# Interface mutations in an antibody Fv against a bacterial KTSC domain-containing protein

The site on this bacterial KTSC domain-containing protein asks a binder to satisfy several kinds of chemistry at once. Its helices place nonpolar side chains beside acidic and basic ones, while an adjacent glycine-rich loop offers largely backbone. An antibody Fv must cover the nonpolar surface without leaving buried polar groups unpaired. All structures and effects on binding described here are computed, not measured.

Target sequence: MKKYRNLGGGSNVAAYEITADAITIKFIDGTVHTYDAKKPGAAHVAQMKVMALAGKGLFDYIKRYVKSNHAK

Starting Fv: VH: QVQLVQSGAEVKKPGASVKVSCKASGYIFDSHHLHWVRQAPGQRLEWMGWIDIKLNVLRYSQKFQDRVTITRDTSTTTAYMELSSLRSEDTAVYYCALDNDGGGGGYLDIWGQGTMVTVSS VL: DIVMTQSPDSLAVSLGERATINCKSSQSLYSFEYKKDLLAWYQQKPGQPPNLLIYWASTRYSGVPDRFSGSGSGTDFTLTISSLQAEDVAVYYCHQDDGFSSTFGGGTKVEIK

Here is the predicted structure of the unmutated complex.
């Protein structure tokens, strides 16, 4: 997994892994979730990939728009 | 200090395209996002999208995503915004601006001078 | 998208008096990553680009006079000019950027009464 840069300093996202169809996120508490085209949907996954690469906003996006809607 | 210098004013006909350039002079951190914002006469500011010049990561506004293309040239530290299928309501001043990410995202502290694009038949 | 609503649309204030501008967002602007409300205020004079005044709801940008202050949290924010000067005649915009989208308020024109 790649380390999330956490440019804002307060994110609960620790790391991420991007594949063609999904993003897998490791949180600082050790929880791991995979988000794909089924849950929460391809549009959300695409946005999450952009924010993961940008190093900011990913955790806020999850809390606001995605919440618990993950595949695993 | 960082300065953003934009290309000159343009007059276009409906249906044409326009490509506005924004050259950054001075130091730009890797994590800066360069934003495009427009303002029609007497109207509010409208965000169009942003690009990370180094990583070539970008995001478009839903309103403009079908007509706007944002690109960059890292060798000259220049961003470009191209708006296609121009209409008279696209007459506006187009700004580029930097999101200061050095410690505090969510604000635009450095702005280009603006580029007037006029769309008339 | 987050909707940003400013009030009033225009405001006339006597020199040296207080001007108050309100901004309301359709969603909370609090960022857990930044631990700040990601709300900024800009001043724009005719023919010029916007100038940043306040970021993170209440942090004054470098070089901005002390008479400008921001307050509020969550969805309700205020820009205050404690003693209006002639050079403060401008349009003022609130702005949010959550890393997903960016939205400006409709603007408030401040004039001298």
């Amino acid at each position: 997994m790649k380390k999330y840069r956490n440019l804002g300093g307060g994110s609960n996202v620790a790391a991420y892994e991007i594949t063609a169809d999904a993003i897998t996120i490791k949180f600082i508490d050790g929880t791991v979730h995979t988000y794909d085209a089924k849950k929460p949907g391809a549009a959300h996954v695409a946005q999450m990939k952009v924010m993961a690469l940008a190093g900011k906003g990913l955790f806020d996006y999850i809390k606001r728009y995605v919440k618990s809607n993950h595949a695993k | 200090q960082v300065q953003l210098v934009q290309s000159g004013a343009e007059v276009k006909k409906p249906g044409a395209s326009v490509k506005v350039s924004c050259k950054a002079s001075g130091y730009i951190f890797d994590s800066h996002h360069l934003h495009w914002v427009r303002q029609a006469p007497g109207q509010r500011l409208e965000w169009m999208g942003w690009i990370d010049i180094k990583l070539n990561v970008l995001r478009y506004s839903q309103k403009f995503q079908d007509r706007v293309t944002i690109t960059r040239d890292t060798s000259t530290t220049t961003a470009y915004m191209e708006l296609s299928s121009l209409r008279s309501e696209d007459t506006a001043v187009y700004y580029c601006a930097l999101d200061n990410d050095g410690g505090g995202g969510g604000y635009l502290d450095i702005w280009g001078q603006g580029t007037m694009v006029t769309v008339s038949s | 998208d987050i909707v940003m609503t400013q009030s009033p649309d225009s405001l006339a204030v006597s020199l040296g008096e207080r001007a108050t501008i309100n901004c309301k967002s359709s969603q909370s602007l609090y960022s857990f990553e930044y631990k700040k409300d990601l709300l900024a205020w800009y001043q724009q004079k005719p023919g010029q680009p916007p100038n940043l005044l306040i970021y993170w709801a209440s942090t004054r940008y470098s070089g901005v006079p002390d008479r400008f202050s921001g307050s509020g949290s969550g969805t309700d924010f205020t820009l205050t000019i404690s003693s209006l000067q002639a050079e403060d005649v401008a349009v003022y915009y609130c702005h949010q950027d959550d890393g997903f989208s960016s939205t400006f308020g409709g603007g408030t024109k401040v004039e001298i009464k």

Residues are numbered sequentially along each chain, not by an antibody convention. Initially, CDR-L1 lies along target F59, D60, K63 and R64, with light-chain E33 reaching target Y4 and S11. Light-chain F100 meets target Q47 and M51, and the heavy chain covers target V50, L53, A54 and K56. Each design is made from, and compared with, the best so far, called the template.

## Heavy-chain D101E and G103A with light-chain F100L

Together, heavy-chain D101E and G103A and light-chain F100L are predicted to strengthen binding, and this design becomes the template. In CDR-L3, leucine keeps the phenylalanine's contacts with target Q47 and M51 and adds V50 and Y61, suggesting a better fit to this largely nonpolar patch. In CDR-H3, E101 newly reaches target L7, while position 103 still makes no stable contact. No single mutation can be given the credit.

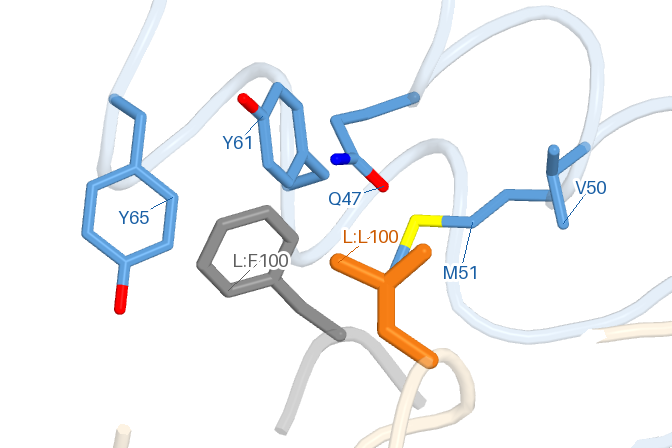
Light-chain F100L is shown with the old side chain in gray, the new one in orange, and target Q47, V50, M51, Y61 and Y65 in blue. Here and below, any dashes link polar atoms that lie close in one sampled model; the description keeps to bonds found in a majority of the models.

## Light-chain Y30V, E33D and D98H

The light-chain combination Y30V, E33D and D98H is predicted to be highly damaging. Aspartate, one methylene shorter than glutamate, loses the hydrogen bonds from position 33 to target Y4 and S11 and to the backbone of G10, G57, L58 and F59. Light-chain V30 retains a backbone hydrogen bond to target R64, and position 98 stays peripheral. E33D is therefore the likeliest cause, although it is not tested alone.

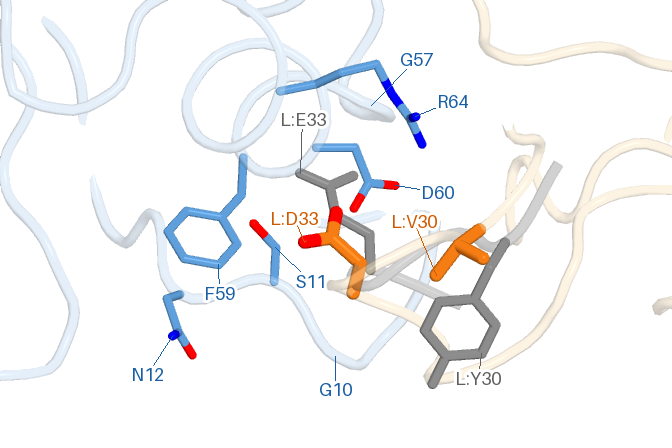
Light-chain E33D and Y30V appear with target G10, S11, G57, F59, D60 and R64.

## Light-chain L100Y

The predicted effect of light-chain L100Y is negative. Tyrosine keeps target Q47 and Y61 and gains Y65, but gives up V50 and M51. Heavy-chain contacts also shift, with H33 losing target A54. The larger, more polar ring may fit this patch less well than leucine.

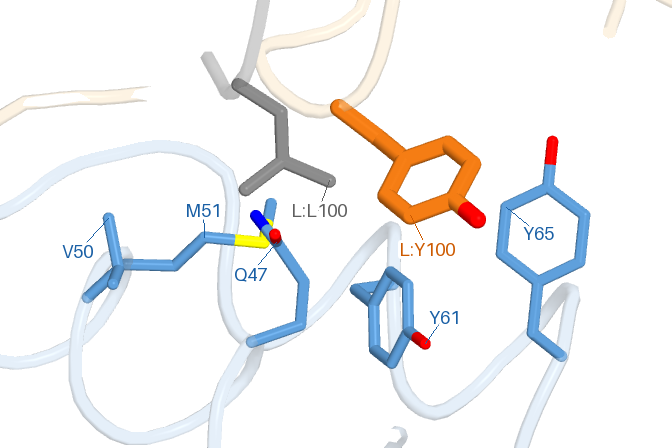
Light-chain L100Y is shown beside target Q47, V50, M51, Y61 and Y65.

## Light-chain S31N

Light-chain S31N is predicted to weaken binding greatly. The serine hydrogen-bonds to target D60, whereas asparagine only rests against it, and nearby light-chain E33 loses its backbone hydrogen bond to the same residue. A small hydroxyl group apparently suits a geometry that the longer amide cannot match.

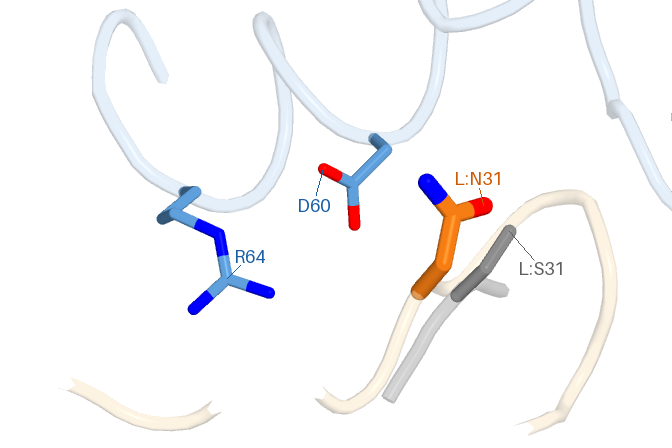
Light-chain S31N is drawn with target D60 and R64.

## Heavy-chain D99N and G106P with light-chain Y34D

The design carrying heavy-chain D99N and G106P and light-chain Y34D is expected to be a much weaker binder. Neutralizing heavy-chain D99 removes its salt bridge with target K56, which position 106 only grazes before and after. Light-chain D34 keeps target G8 but loses the tyrosine's contact with L7. Both losses plausibly contribute, but their effects cannot be separated.

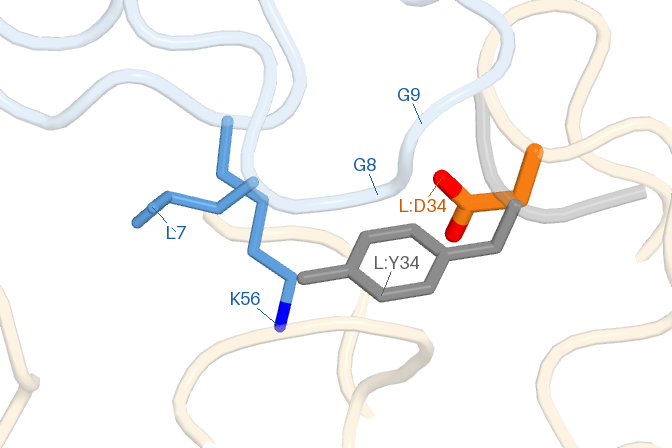
Light-chain Y34D appears with target L7, G8, G9 and K56.

## Light-chain F32W

Light-chain F32W is predicted to be advantageous and is carried into the template. Tryptophan preserves the packing against target F59 and K63 and the backbone hydrogen bond to D60, and now also lies against D60 and R64. The broader indole probably covers more of this helix, where long basic side chains offer nonpolar surface as well as charge.

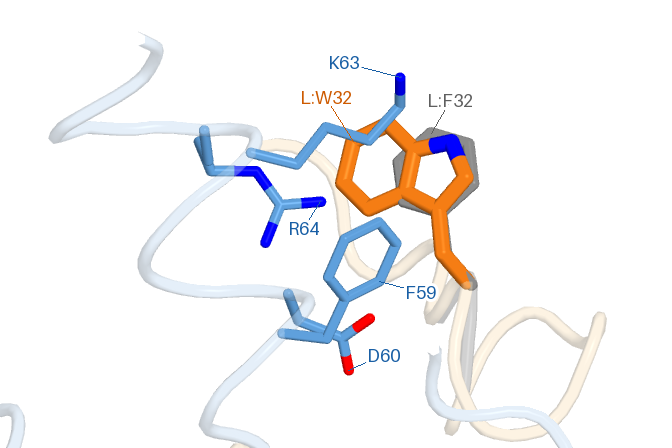
Light-chain F32W is shown against target F59, D60, K63 and R64.

## Heavy-chain E101L

Heavy-chain E101L is predicted to be tolerated, with essentially no change, so the template keeps glutamate. In the current template, this residue touches target L7 and forms a salt bridge with K56, while leucine makes no persistent contact. These particular interactions thus appear dispensable.

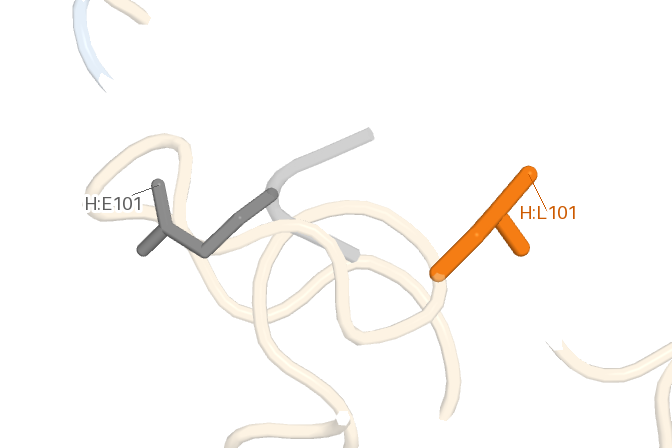
Heavy-chain E101L is shown with the old binder laid onto the new pose and no target residue close enough to draw.

## Light-chain Y34H

Light-chain Y34H is predicted to be harmful. Histidine remains against target G8 but no longer reaches L7, and light-chain L100 loses target V50. The smaller, more polar ring is probably a poorer partner for the target's leucine.

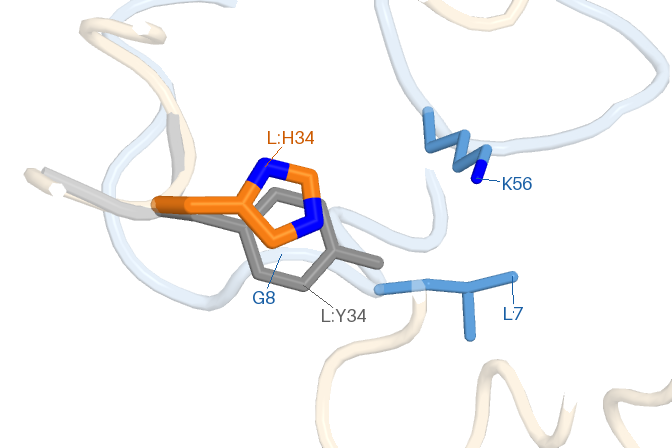
Light-chain Y34H is drawn beside target L7, G8 and K56.

## Light-chain L100I

With light-chain L100I, predicted binding is about the same, and leucine stays. Isoleucine retains target Q47 and M51 and exchanges V50 for Y61 and Y65. Given the tyrosine result, this patch seems to prefer a medium-sized aliphatic side chain, with some freedom in its branching.

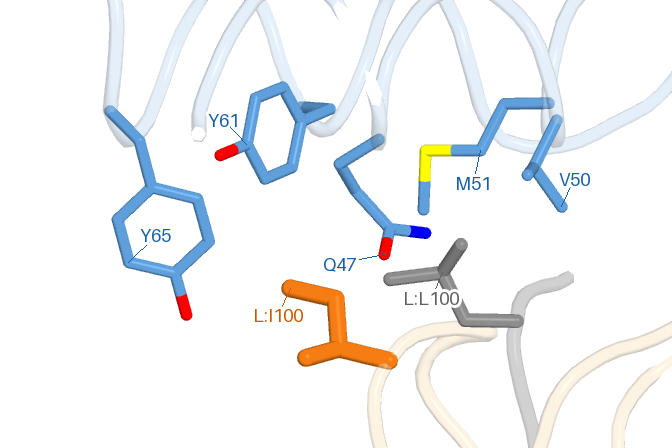
Light-chain L100I appears with target Q47, V50, M51, Y61 and Y65.

## Heavy-chain H33F

Heavy-chain H33F is predicted to be helpful and joins the template. The CDR-H1 histidine contacts target A54 and hydrogen-bonds to its backbone. Phenylalanine forfeits that bond but spans target L7, A54 and K56, so wider nonpolar packing may outweigh the loss. New hydrogen bonds from heavy-chain H32 to target R5 and from heavy-chain R59 to target Q47 may also contribute, although heavy-chain E101 loses its contacts.

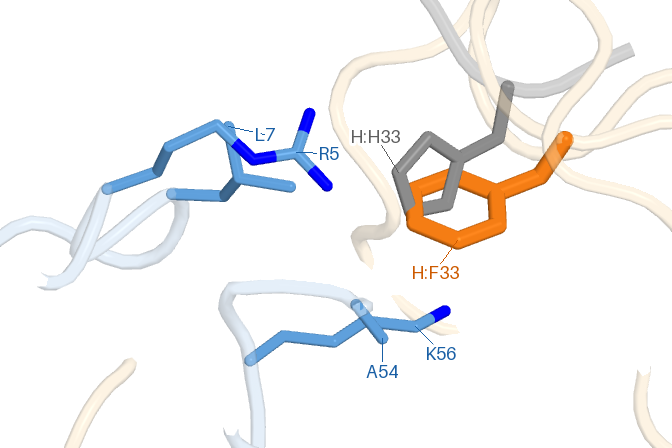
Heavy-chain H33F is shown among target R5, L7, A54 and K56.

## Heavy-chain W50I

Heavy-chain W50I is predicted to weaken binding. The CDR-H2 tryptophan covers target V50 and A54, whereas isoleucine holds neither, and heavy-chain F33 also loses target A54 and K56. The large ring probably both bridges the distance to the helix and supports neighbouring packing. A new salt bridge between light-chain D97 and target K56 does not appear to compensate.

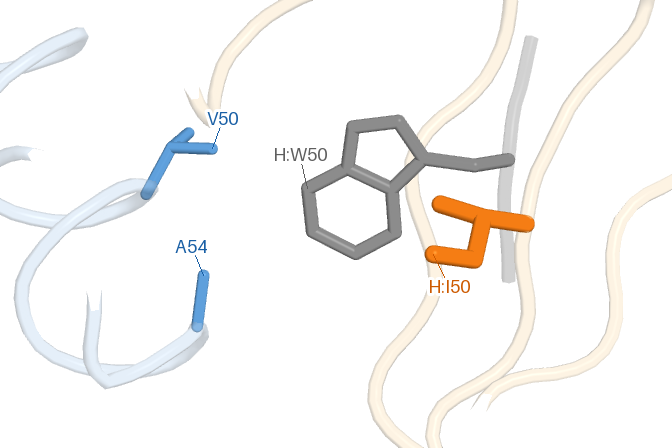
Heavy-chain W50I is drawn with target V50 and A54.

## Heavy-chain G104Y with light-chain S28G and Y34Q

For heavy-chain G104Y with light-chain S28G and Y34Q, the predicted effect is strongly negative. Heavy-chain Y104 gains packing against target L7 and K56, and light-chain G28 forms a backbone hydrogen bond to target R64. However, light-chain Q34 loses target L7 and K56, keeping only G8. Removing that ring may be costly, as may altering loop flexibility through the glycine changes, but neither cause is isolated.

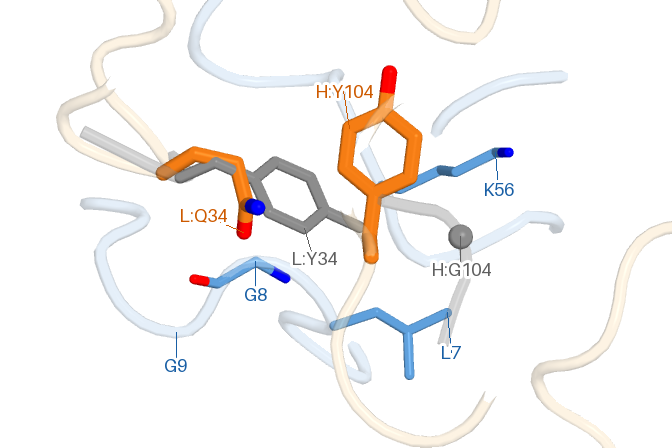
Light-chain Y34Q and heavy-chain G104Y appear with target L7, G8, G9 and K56.

## Light-chain E33W

Light-chain E33W is predicted to be severely damaging. The glutamate's hydrogen bonds to target Y4, S11 and the G57–F59 backbone disappear, and the Fv adopts a different pose, with tryptophan against target F59, I62, K63 and K67. A bulky indole presumably cannot occupy a polar niche suited to a carboxylate. With the earlier aspartate design, this suggests that both chemistry and reach matter.

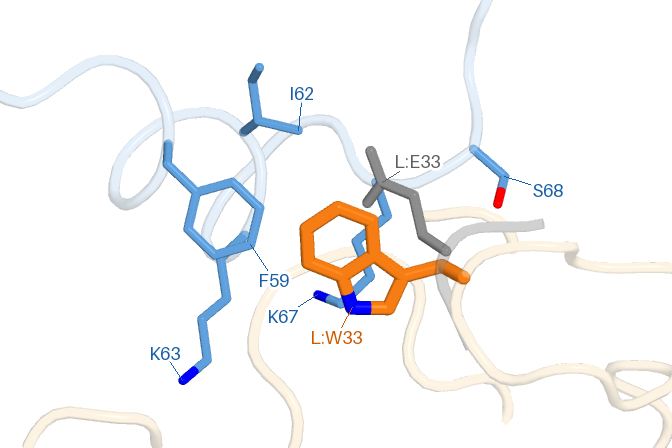
Light-chain E33W is shown with target F59, I62, K63, K67 and S68, with the old binder laid onto the new pose.

## Heavy-chain G102D with light-chain Y34T and D97P

Combining heavy-chain G102D with light-chain Y34T and D97P is expected to give a far weaker binder. Threonine keeps target G8 but loses L7 and K56. Heavy-chain position 102 has no stable contact in either form, and light-chain P97 loses only a marginal one with target K56. The missing aromatic ring is a plausible cause, though proline could also strain CDR-L3.

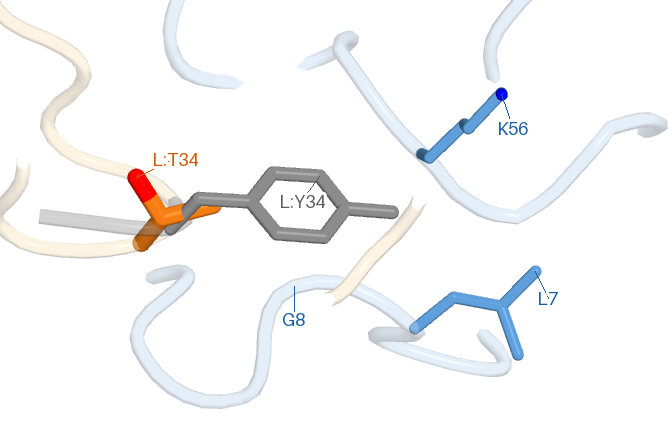
Light-chain Y34T is drawn near target L7, G8 and K56.

## Light-chain Y34F

Light-chain Y34F is predicted to be harmless but brings no clear gain, so tyrosine remains. Phenylalanine preserves the contacts with target L7, G8 and K56. The six-membered ring, rather than the hydroxyl, appears to matter, consistent with the loss of target L7 by aspartate, histidine, glutamine and threonine.

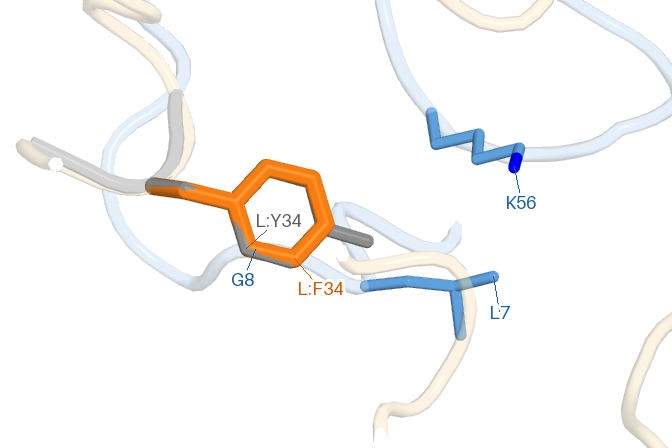
Light-chain Y34F is shown with target L7, G8 and K56.

## Heavy-chain H33F, D101E and G103A with light-chain F32W and F100L

The best design carries these five mutations and is expected to be a much stronger binder than the starting Fv. Its interface is modelled with confidence.

Final Fv: VH: QVQLVQSGAEVKKPGASVKVSCKASGYIFDSHFLHWVRQAPGQRLEWMGWIDIKLNVLRYSQKFQDRVTITRDTSTTTAYMELSSLRSEDTAVYYCALDNEGAGGGYLDIWGQGTMVTVSS VL: DIVMTQSPDSLAVSLGERATINCKSSQSLYSWEYKKDLLAWYQQKPGQPPNLLIYWASTRYSGVPDRFSGSGSGTDFTLTISSLQAEDVAVYYCHQDDGLSSTFGGGTKVEIK

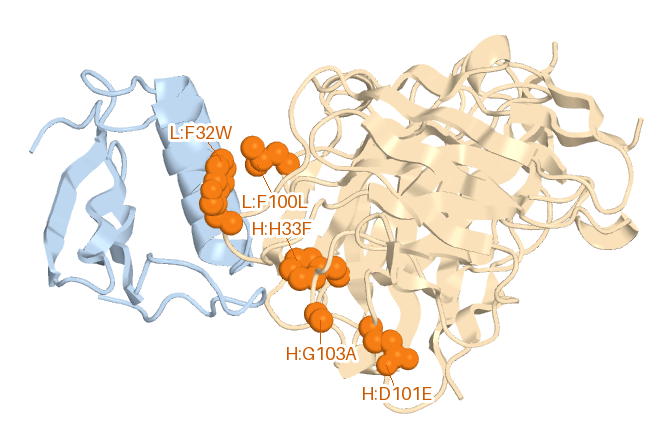
The whole final complex is shown with the target in pale blue, the binder in pale orange and the side chains that differ from the start as orange spheres.

## What the target wants from a binder

The predictions favor a precise polar core in CDR-L1: light-chain E33 bonding to target Y4, S11 and the G57–F59 backbone, and a small hydroxyl at light-chain 31 facing target D60. They also support keeping heavy-chain D99 opposite target K56, although that evidence comes from a combined design.

Around this core, they favor aromatic packing: tryptophan at light-chain 32 along target F59–R64, tyrosine or phenylalanine at light-chain 34 over target L7, and heavy-chain F33 and W50 around target A54. Leucine or isoleucine suits light-chain 100 near target M51, while heavy-chain 101 appears permissive.

They disfavor shortening light-chain E33 or making it bulky, an amide at light-chain 31, smaller polar residues at light-chain 34, tyrosine at light-chain 100, and trading heavy-chain W50 for a shorter aliphatic side chain.